The target was UPF0235 protein SAMN05428967_1923 from Hyphomicrobiales: MIDRQSCFRDVTDGVIVFVRLTPKSTKDAVEGVALAADRHAHLKVRVRAVPEDGKANAALEKLLAKELGVATGEVAVVSGATSRLKQIKILGDPHALASKLEALGSPKA

The starting binder was a nanobody, numbered sequentially along its chain: QLQLVESGGGLVQAGGSMRLSCAASRNIDDFVMGWHRQAPGKQRELVAKIYRGYIYYADSVKGRFTISRDNTKNTVYLQMNSLKVEDTAVYYCAAIDTDTFKTYWGQGTQVTVSS

Co-folded model of the target and the binder:
Amino acid sequence: MIDRQSCFRDVTDGVIVFVRLTPKSTKDAVEGVALAADRHAHLKVRVRAVPEDGKANAALEKLLAKELGVATGEVAVVSGATSRLKQIKILGDPHALASKLEALGSPKA
Amino acid sequence: QLQLVESGGGLVQAGGSMRLSCAASRNIDDFVMGWHRQAPGKQRELVAKIYRGYIYYADSVKGRFTISRDNTKNTVYLQMNSLKVEDTAVYYCAAIDTDTFKTYWGQGTQVTVSS
Repeated sequence: MIDRQSCFRDVTDGVIVFVRLTPKSTKDAVEGVALAADRHAHLKVRVRAVPEDGKANAALEKLLAKELGVATGEVAVVSGATSRLKQIKILGDPHALASKLEALGSPKA
Repeated sequence: QLQLVESGGGLVQAGGSMRLSCAASRNIDDFVMGWHRQAPGKQRELVAKIYRGYIYYADSVKGRFTISRDNTKNTVYLQMNSLKVEDTAVYYCAAIDTDTFKTYWGQGTQVTVSS
């Protein structure tokens, strides 16, 4: 089953989330889902942290952990360390994580 | 296809220091490397991780523990200073393959901190 509008996919011990990160912003926020030019959905995220020395990546991990109600250690950037388009592995129950991610992708979030 | 072997654990008095090592069976440049710990009766928790230039520490260990790696030896270290009884746990090395997203775990090494 292919869901090209989903910003995440299940893996054995969690989910992979596709994120578009805007660093050096005025706020730390999750701003819903948008389609990229390749029609792949990304969760839009802003962080105040600068994109240097992994600071933006660390801020992203902390923000997602807070929004998903998981420990920061369960969230890890696994692709796109120097790119604004990133893949994030989140450890946990895929069903519980999927429900929370669908809520975060809502425009009213 | 990745083997991780931890070493360096043992018994240490509170306030003491200990260094753990995690030897990987191949190059670790493209892995998110981390240390987790599990105390008796508790869930396993992340202690520290390192990925390229990014390092994370759990709040409970910030300022006391230091993660580092030596890519020429395919080895990750955890330097633990100012140890407390609540640091007593089995410490596990973990690696997330950034190509396949598979997570590999070592067998663990016991750290016991006595008062």

All structures here were predicted, and each outcome was computed from the modelled interface rather than measured.

## Variant 1: Gly53Thr + Thr98Ser

Gly53Thr + Thr98Ser ranked better than the starting design and became the reference. In CDR2, neither glycine nor threonine at position 53 made a lasting target contact, although the neighboring Tyr54 gained a hydrogen bond to the backbone of target Ala58. In CDR3, Thr98 had rested against target Val78, which the smaller serine only grazed. This variant alone could not show which edit helped.

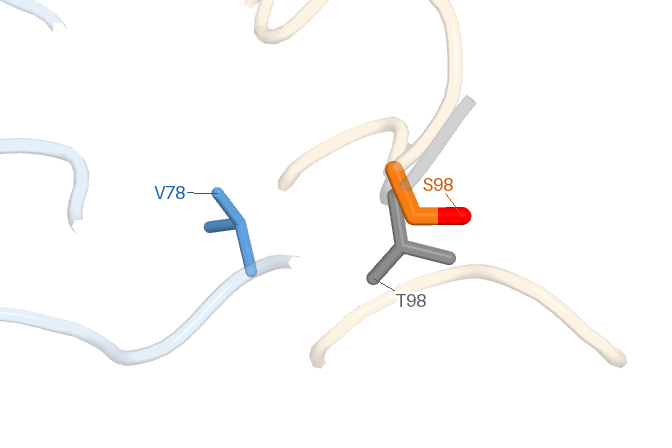
Thr98Ser beside target Val78, with the old side chain in gray, the new one in orange and the target in blue. Throughout, dashed lines are the polar contacts of just the one model drawn; a bond that most other predictions lack is treated as absent in the text.

## Variant 2: Lys49Phe + Phe101Gln

Lys49Phe + Phe101Gln was predicted to destabilize the complex greatly. Binder Lys49 had formed a salt bridge with target Glu61 and a hydrogen bond to the backbone of Val75, while binder Phe101 had lain against target Arg9, Ile16 and Val78. The variant could not be placed reliably on the target. Losing the charge, the ring or both may have been responsible.

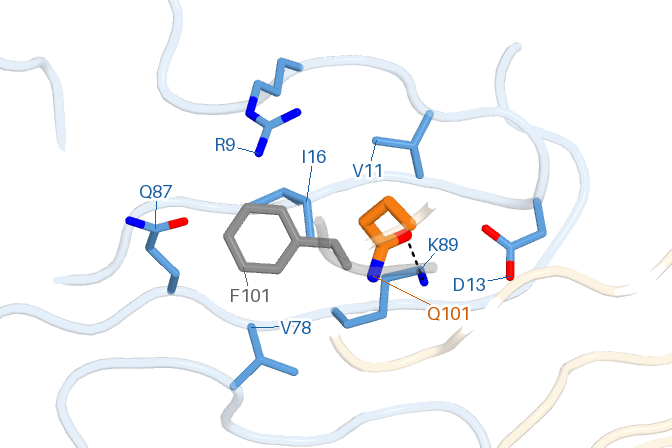
Phe101Gln near target Arg9, Ile16, Val78 and Lys89.

## Variant 3: Tyr54Met

Tyr54Met ranked far lower than the reference. The tyrosine had touched target Gly54, Asn57, Ala58 and Glu61, hydrogen bonding to Glu61 and the Ala58 backbone. Methionine kept only the packing with Gly54 and Asn57. A new contact between binder His36 and target Gly73 apparently could not make up for the lost ring and hydroxyl.

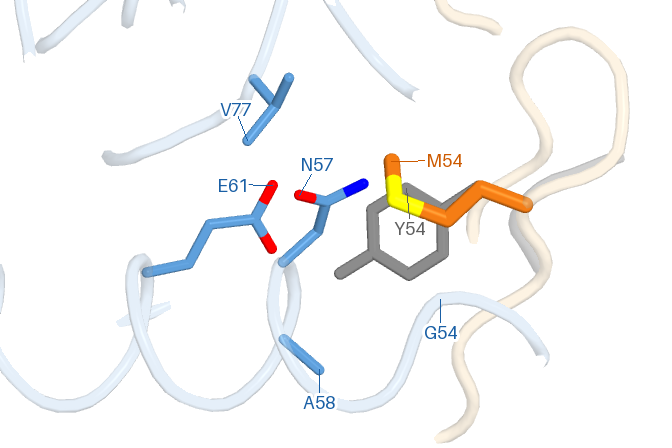
Tyr54Met with target Gly54, Asn57, Ala58 and Glu61.

## Variant 4: Ile96Tyr

With Ile96Tyr, predicted binding was sharply reduced. The CDR3 isoleucine had made a hydrophobic contact with target Val78. No dependable model of the new complex emerged, so crowding by the larger, more polar tyrosine was only a plausible explanation.

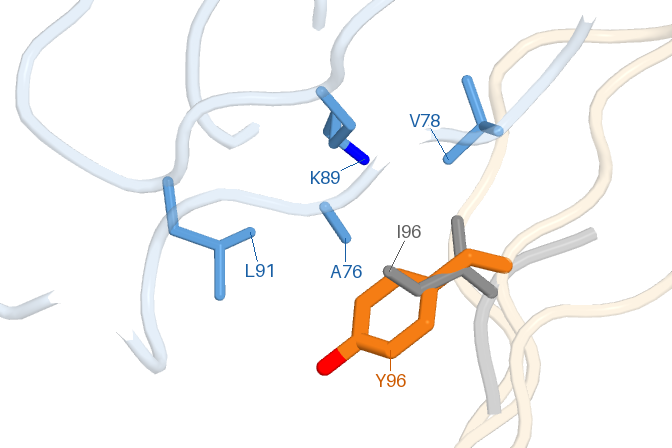
Ile96Tyr near target Ala76, Val78, Lys89 and Leu91.

## Variant 5: Tyr54Gln

Tyr54Gln ranked worse than the reference. Glutamine still touched target Gly54 and Asn57 and hydrogen bonded to Asn57 and Glu61, but lost the Ala58 contacts and the packing against Glu61. Its polar bonds may explain why it cost less than methionine.

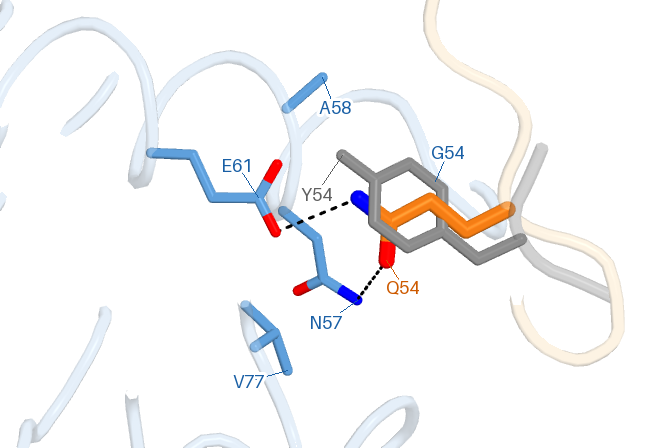
Tyr54Gln beside target Asn57, Ala58 and Glu61.

## Variant 6: Tyr51Asp

Tyr51Asp was predicted to be strongly deleterious. In the reference, this CDR2 tyrosine covered target Val77, Val78 and Ala81 and hydrogen bonded to the Val78 backbone. The variant's position on the target was uncertain. A short, charged aspartate probably suited this nonpolar patch poorly, since burying a carboxylate strips away its water.

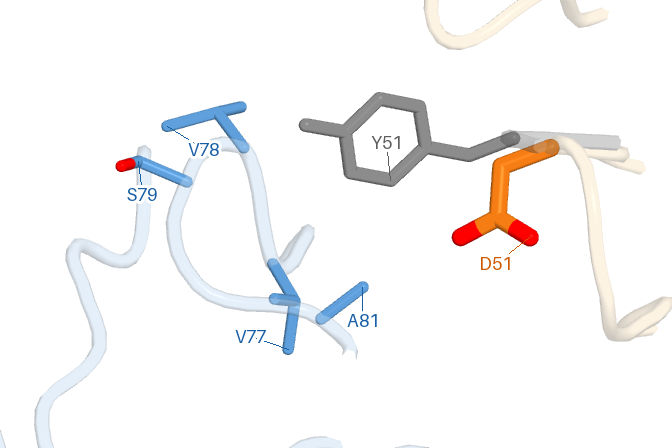
Tyr51Asp with target Val77, Val78, Ser79 and Ala81.

## Variant 7: Lys49Asn

Lys49Asn ranked far worse, and no trustworthy bound arrangement was found. Neutral asparagine could not replace the salt bridge to target Glu61 and was probably too short to reach the Val75 backbone. Replacing the lysine was thus enough by itself to cause a large drop.

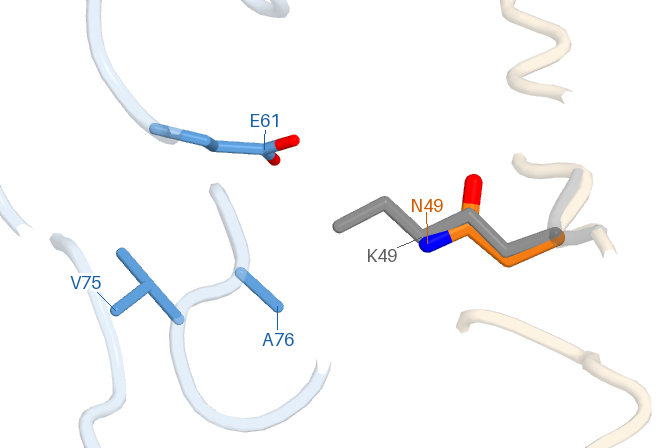
Lys49Asn, overlaid on the reference pose, near target Glu61, Val75 and Ala76.

## Variant 8: Val32Leu + Lys49Thr

Predicted binding was greatly reduced by Val32Leu + Lys49Thr. Val32 in CDR1 had touched target Val78, and binder Lys49 had paired with target Glu61. The new complex was too uncertain for its contacts to be read. Losing the lysine could account for the result, leaving the effect of leucine unknown.

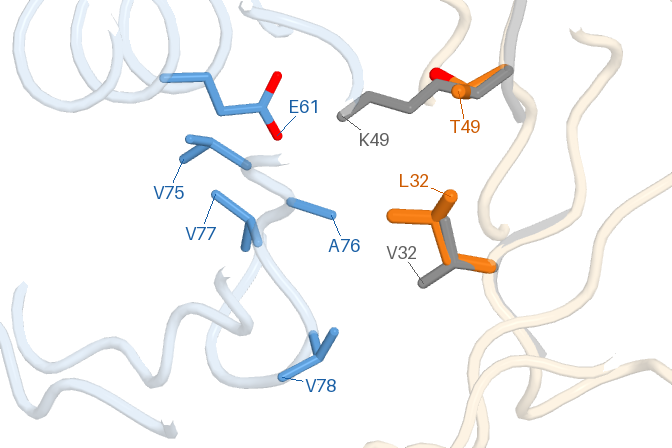
Val32Leu + Lys49Thr, overlaid on the reference pose, with target Glu61, Val75 and Val78.

## Variant 9: Ser98Thr

Ser98Thr ranked higher and became the reference. Restoring threonine's methyl group turned a glancing contact with target Val78 back into packing, the likely source of the gain. The design now differed from the start only by Gly53Thr, which isolated that edit as favorable. Direct contacts did not explain its benefit, though replacing a flexible glycine may have steadied CDR2.

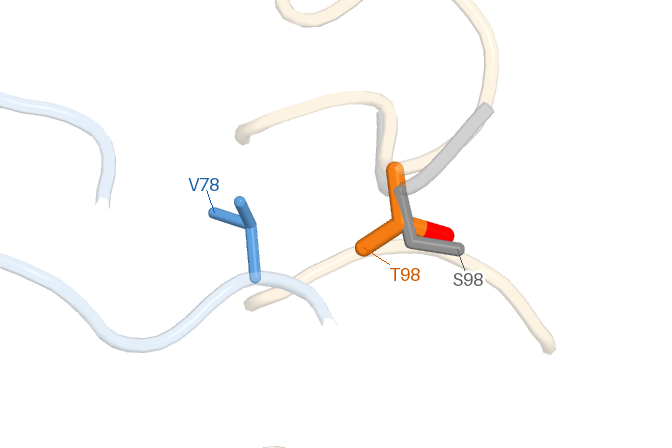
Ser98Thr next to target Val78.

## Variant 10: Tyr54Phe

Tyr54Phe was predicted to destabilize the complex severely, and the binder had no well-defined placement. Tyrosine had hydrogen bonded to target Glu61 and the Ala58 backbone. Because phenylalanine lacks only the hydroxyl, the result suggested that a ring alone was insufficient at this partly polar site.

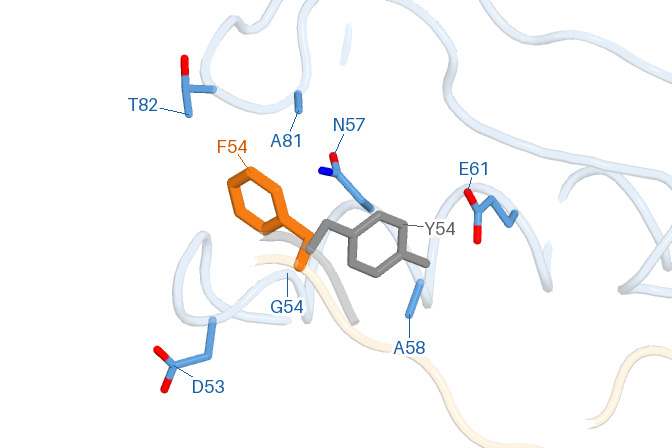
Tyr54Phe among target Gly54, Asn57, Ala58 and Glu61.

## Variant 11: Tyr54Thr

Tyr54Thr ranked far below the reference and gave no reliable complex. Threonine carries a hydroxyl, but much closer to the main chain. It probably could neither reach target Ala58 and Glu61 nor replace the ring's packing against Gly54 and Asn57.

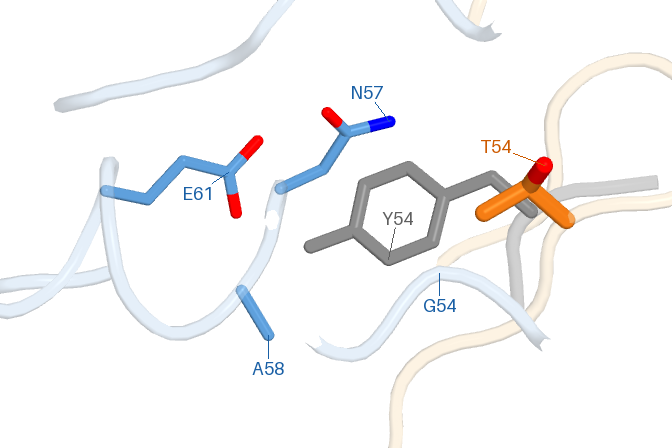
Tyr54Thr near target Gly54, Asn57, Ala58 and Glu61.

## Variant 12: Thr103Asp

Thr103Asp was predicted to be highly deleterious. The CDR3 threonine had hydrogen bonded to target Lys89. Aspartate might in principle have formed a salt bridge there, yet the binding geometry became uncertain. Repulsion from target Asp13 or the cost of burying a charge was possible, but no contacts established either.

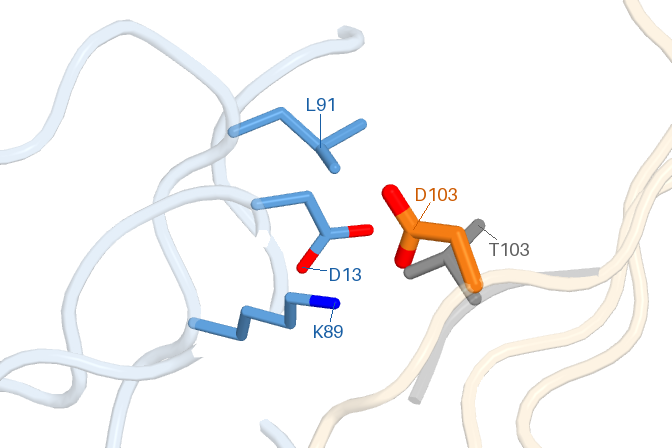
Thr103Asp, overlaid on the reference pose, with target Asp13, Lys89 and Leu91.

## Variant 13: Tyr51Trp + Thr98Trp

Tyr51Trp + Thr98Trp ranked much worse. Both original residues had pressed against target Val78, with the tyrosine also bonding to its backbone. Bulky indole rings may have overcrowded this area, but the model was unreliable and the effects of the two edits could not be separated.

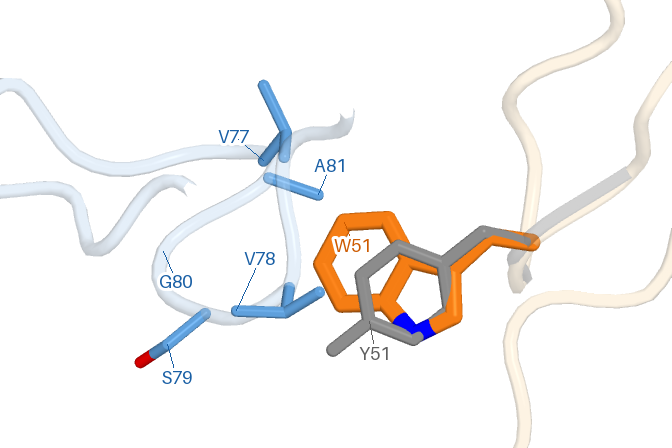
Tyr51Trp, overlaid on the reference pose, beside target Val77, Val78 and Ala81.

## Variant 14: Tyr51Ser

Tyr51Ser greatly reduced predicted binding. Serine made no persistent target contact, giving up the packing against Val78 and Ala81 and the bond to the Val78 backbone. The losses spread: binder Tyr54 lost its bond to target Ala58 and its packing against Glu61, and binder Thr98 lost its packing against target Val78. Tyr51 therefore seemed to help seat both CDR2 and CDR3.

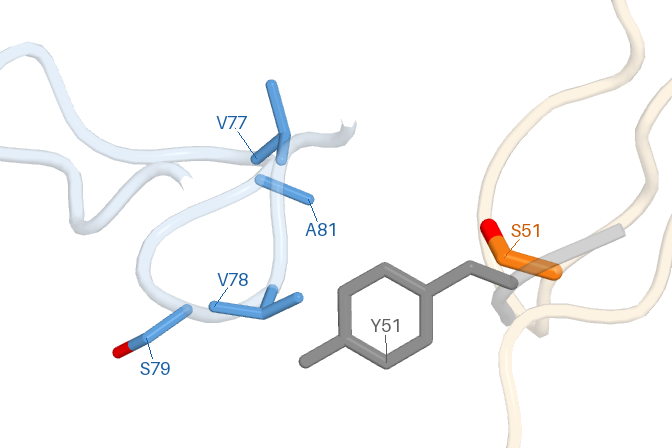
Tyr51Ser near target Val77, Val78, Ser79 and Ala81.

## Variant 15: Phe101Trp

Phe101Trp ranked lower than the reference. Tryptophan kept the contact with target Ile16 and the backbone hydrogen bond to Lys89, and added packing against Val11 and a hydrogen bond to Gln87. However, it lost contact with Arg9 and Val78, which apparently outweighed those gains.

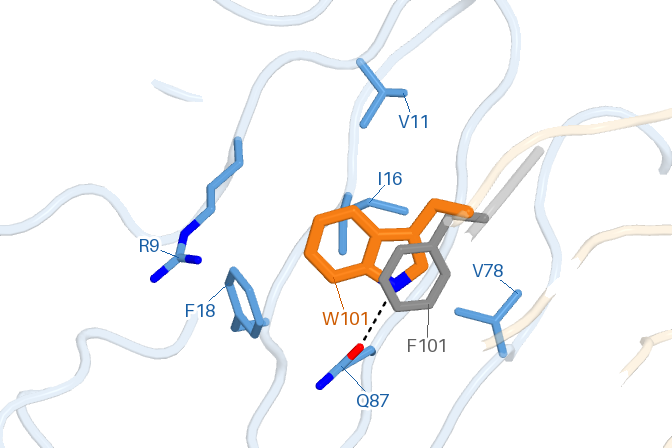
Phe101Trp with target Arg9, Val11, Ile16, Val78 and Gln87.

## Variant 16: Phe101Met

Phe101Met improved predicted binding and was kept. Methionine retained the packing against target Ile16 and Val78 and the backbone hydrogen bond to Lys89, while losing contact with Arg9. No new contact explained the gain, though a flexible hydrophobic chain may have fitted better than a ring. Since Arg9 seemed dispensable, losing Val78 was the likelier problem for tryptophan.

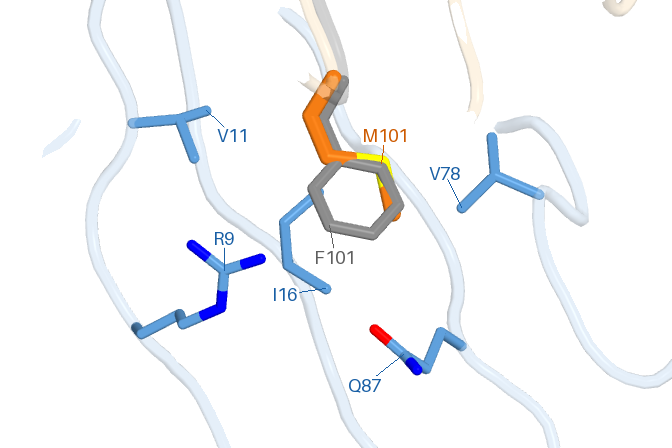
Phe101Met beside target Arg9, Ile16 and Val78.

## The final design and the target's preferences

The best design carried Gly53Thr + Phe101Met, ranked far better than the start and had a confidently predicted interface.

Its sequence was: QLQLVESGGGLVQAGGSMRLSCAASRNIDDFVMGWHRQAPGKQRELVAKIYRTYIYYADSVKGRFTISRDNTKNTVYLQMNSLKVEDTAVYYCAAIDTDTMKTYWGQGTQVTVSS

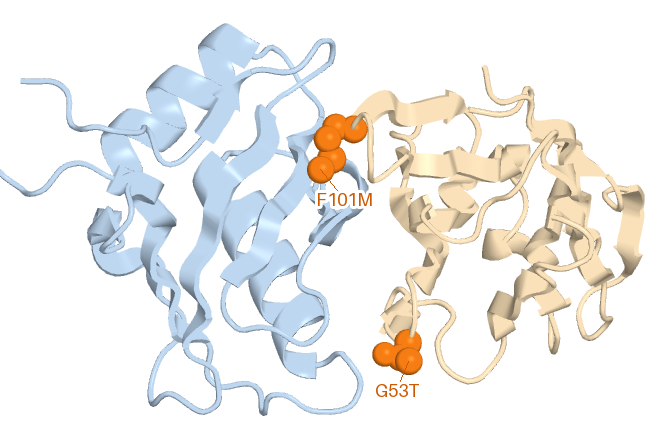
The final complex, with the target in pale blue, the binder in pale orange and the side chains changed by Gly53Thr + Phe101Met as orange spheres.

The predictions favored a binder that surrounded Val78, on a target strand, with closely fitting nonpolar surfaces, supplied by binder Val32, Tyr51, Ile96, Thr98 and Met101. They preferred tyrosine at 51, which also bonded to the target backbone, isoleucine over tyrosine at 96, threonine over serine at 98, and methionine over either aromatic residue tested at 101.

Around this center, they favored specific polar partners. Glu61, on a target helix, was best met by a long, positive lysine at binder position 49 and by both the ring and hydroxyl of tyrosine at 54. Neutral threonine at binder position 103 suited target Lys89, and threonine at 53 appeared to help indirectly.

The predictions argued against replacing binder Lys49, Tyr51 or Tyr54, putting aspartate at 51 or 103, or adding aromatic bulk around target Val78.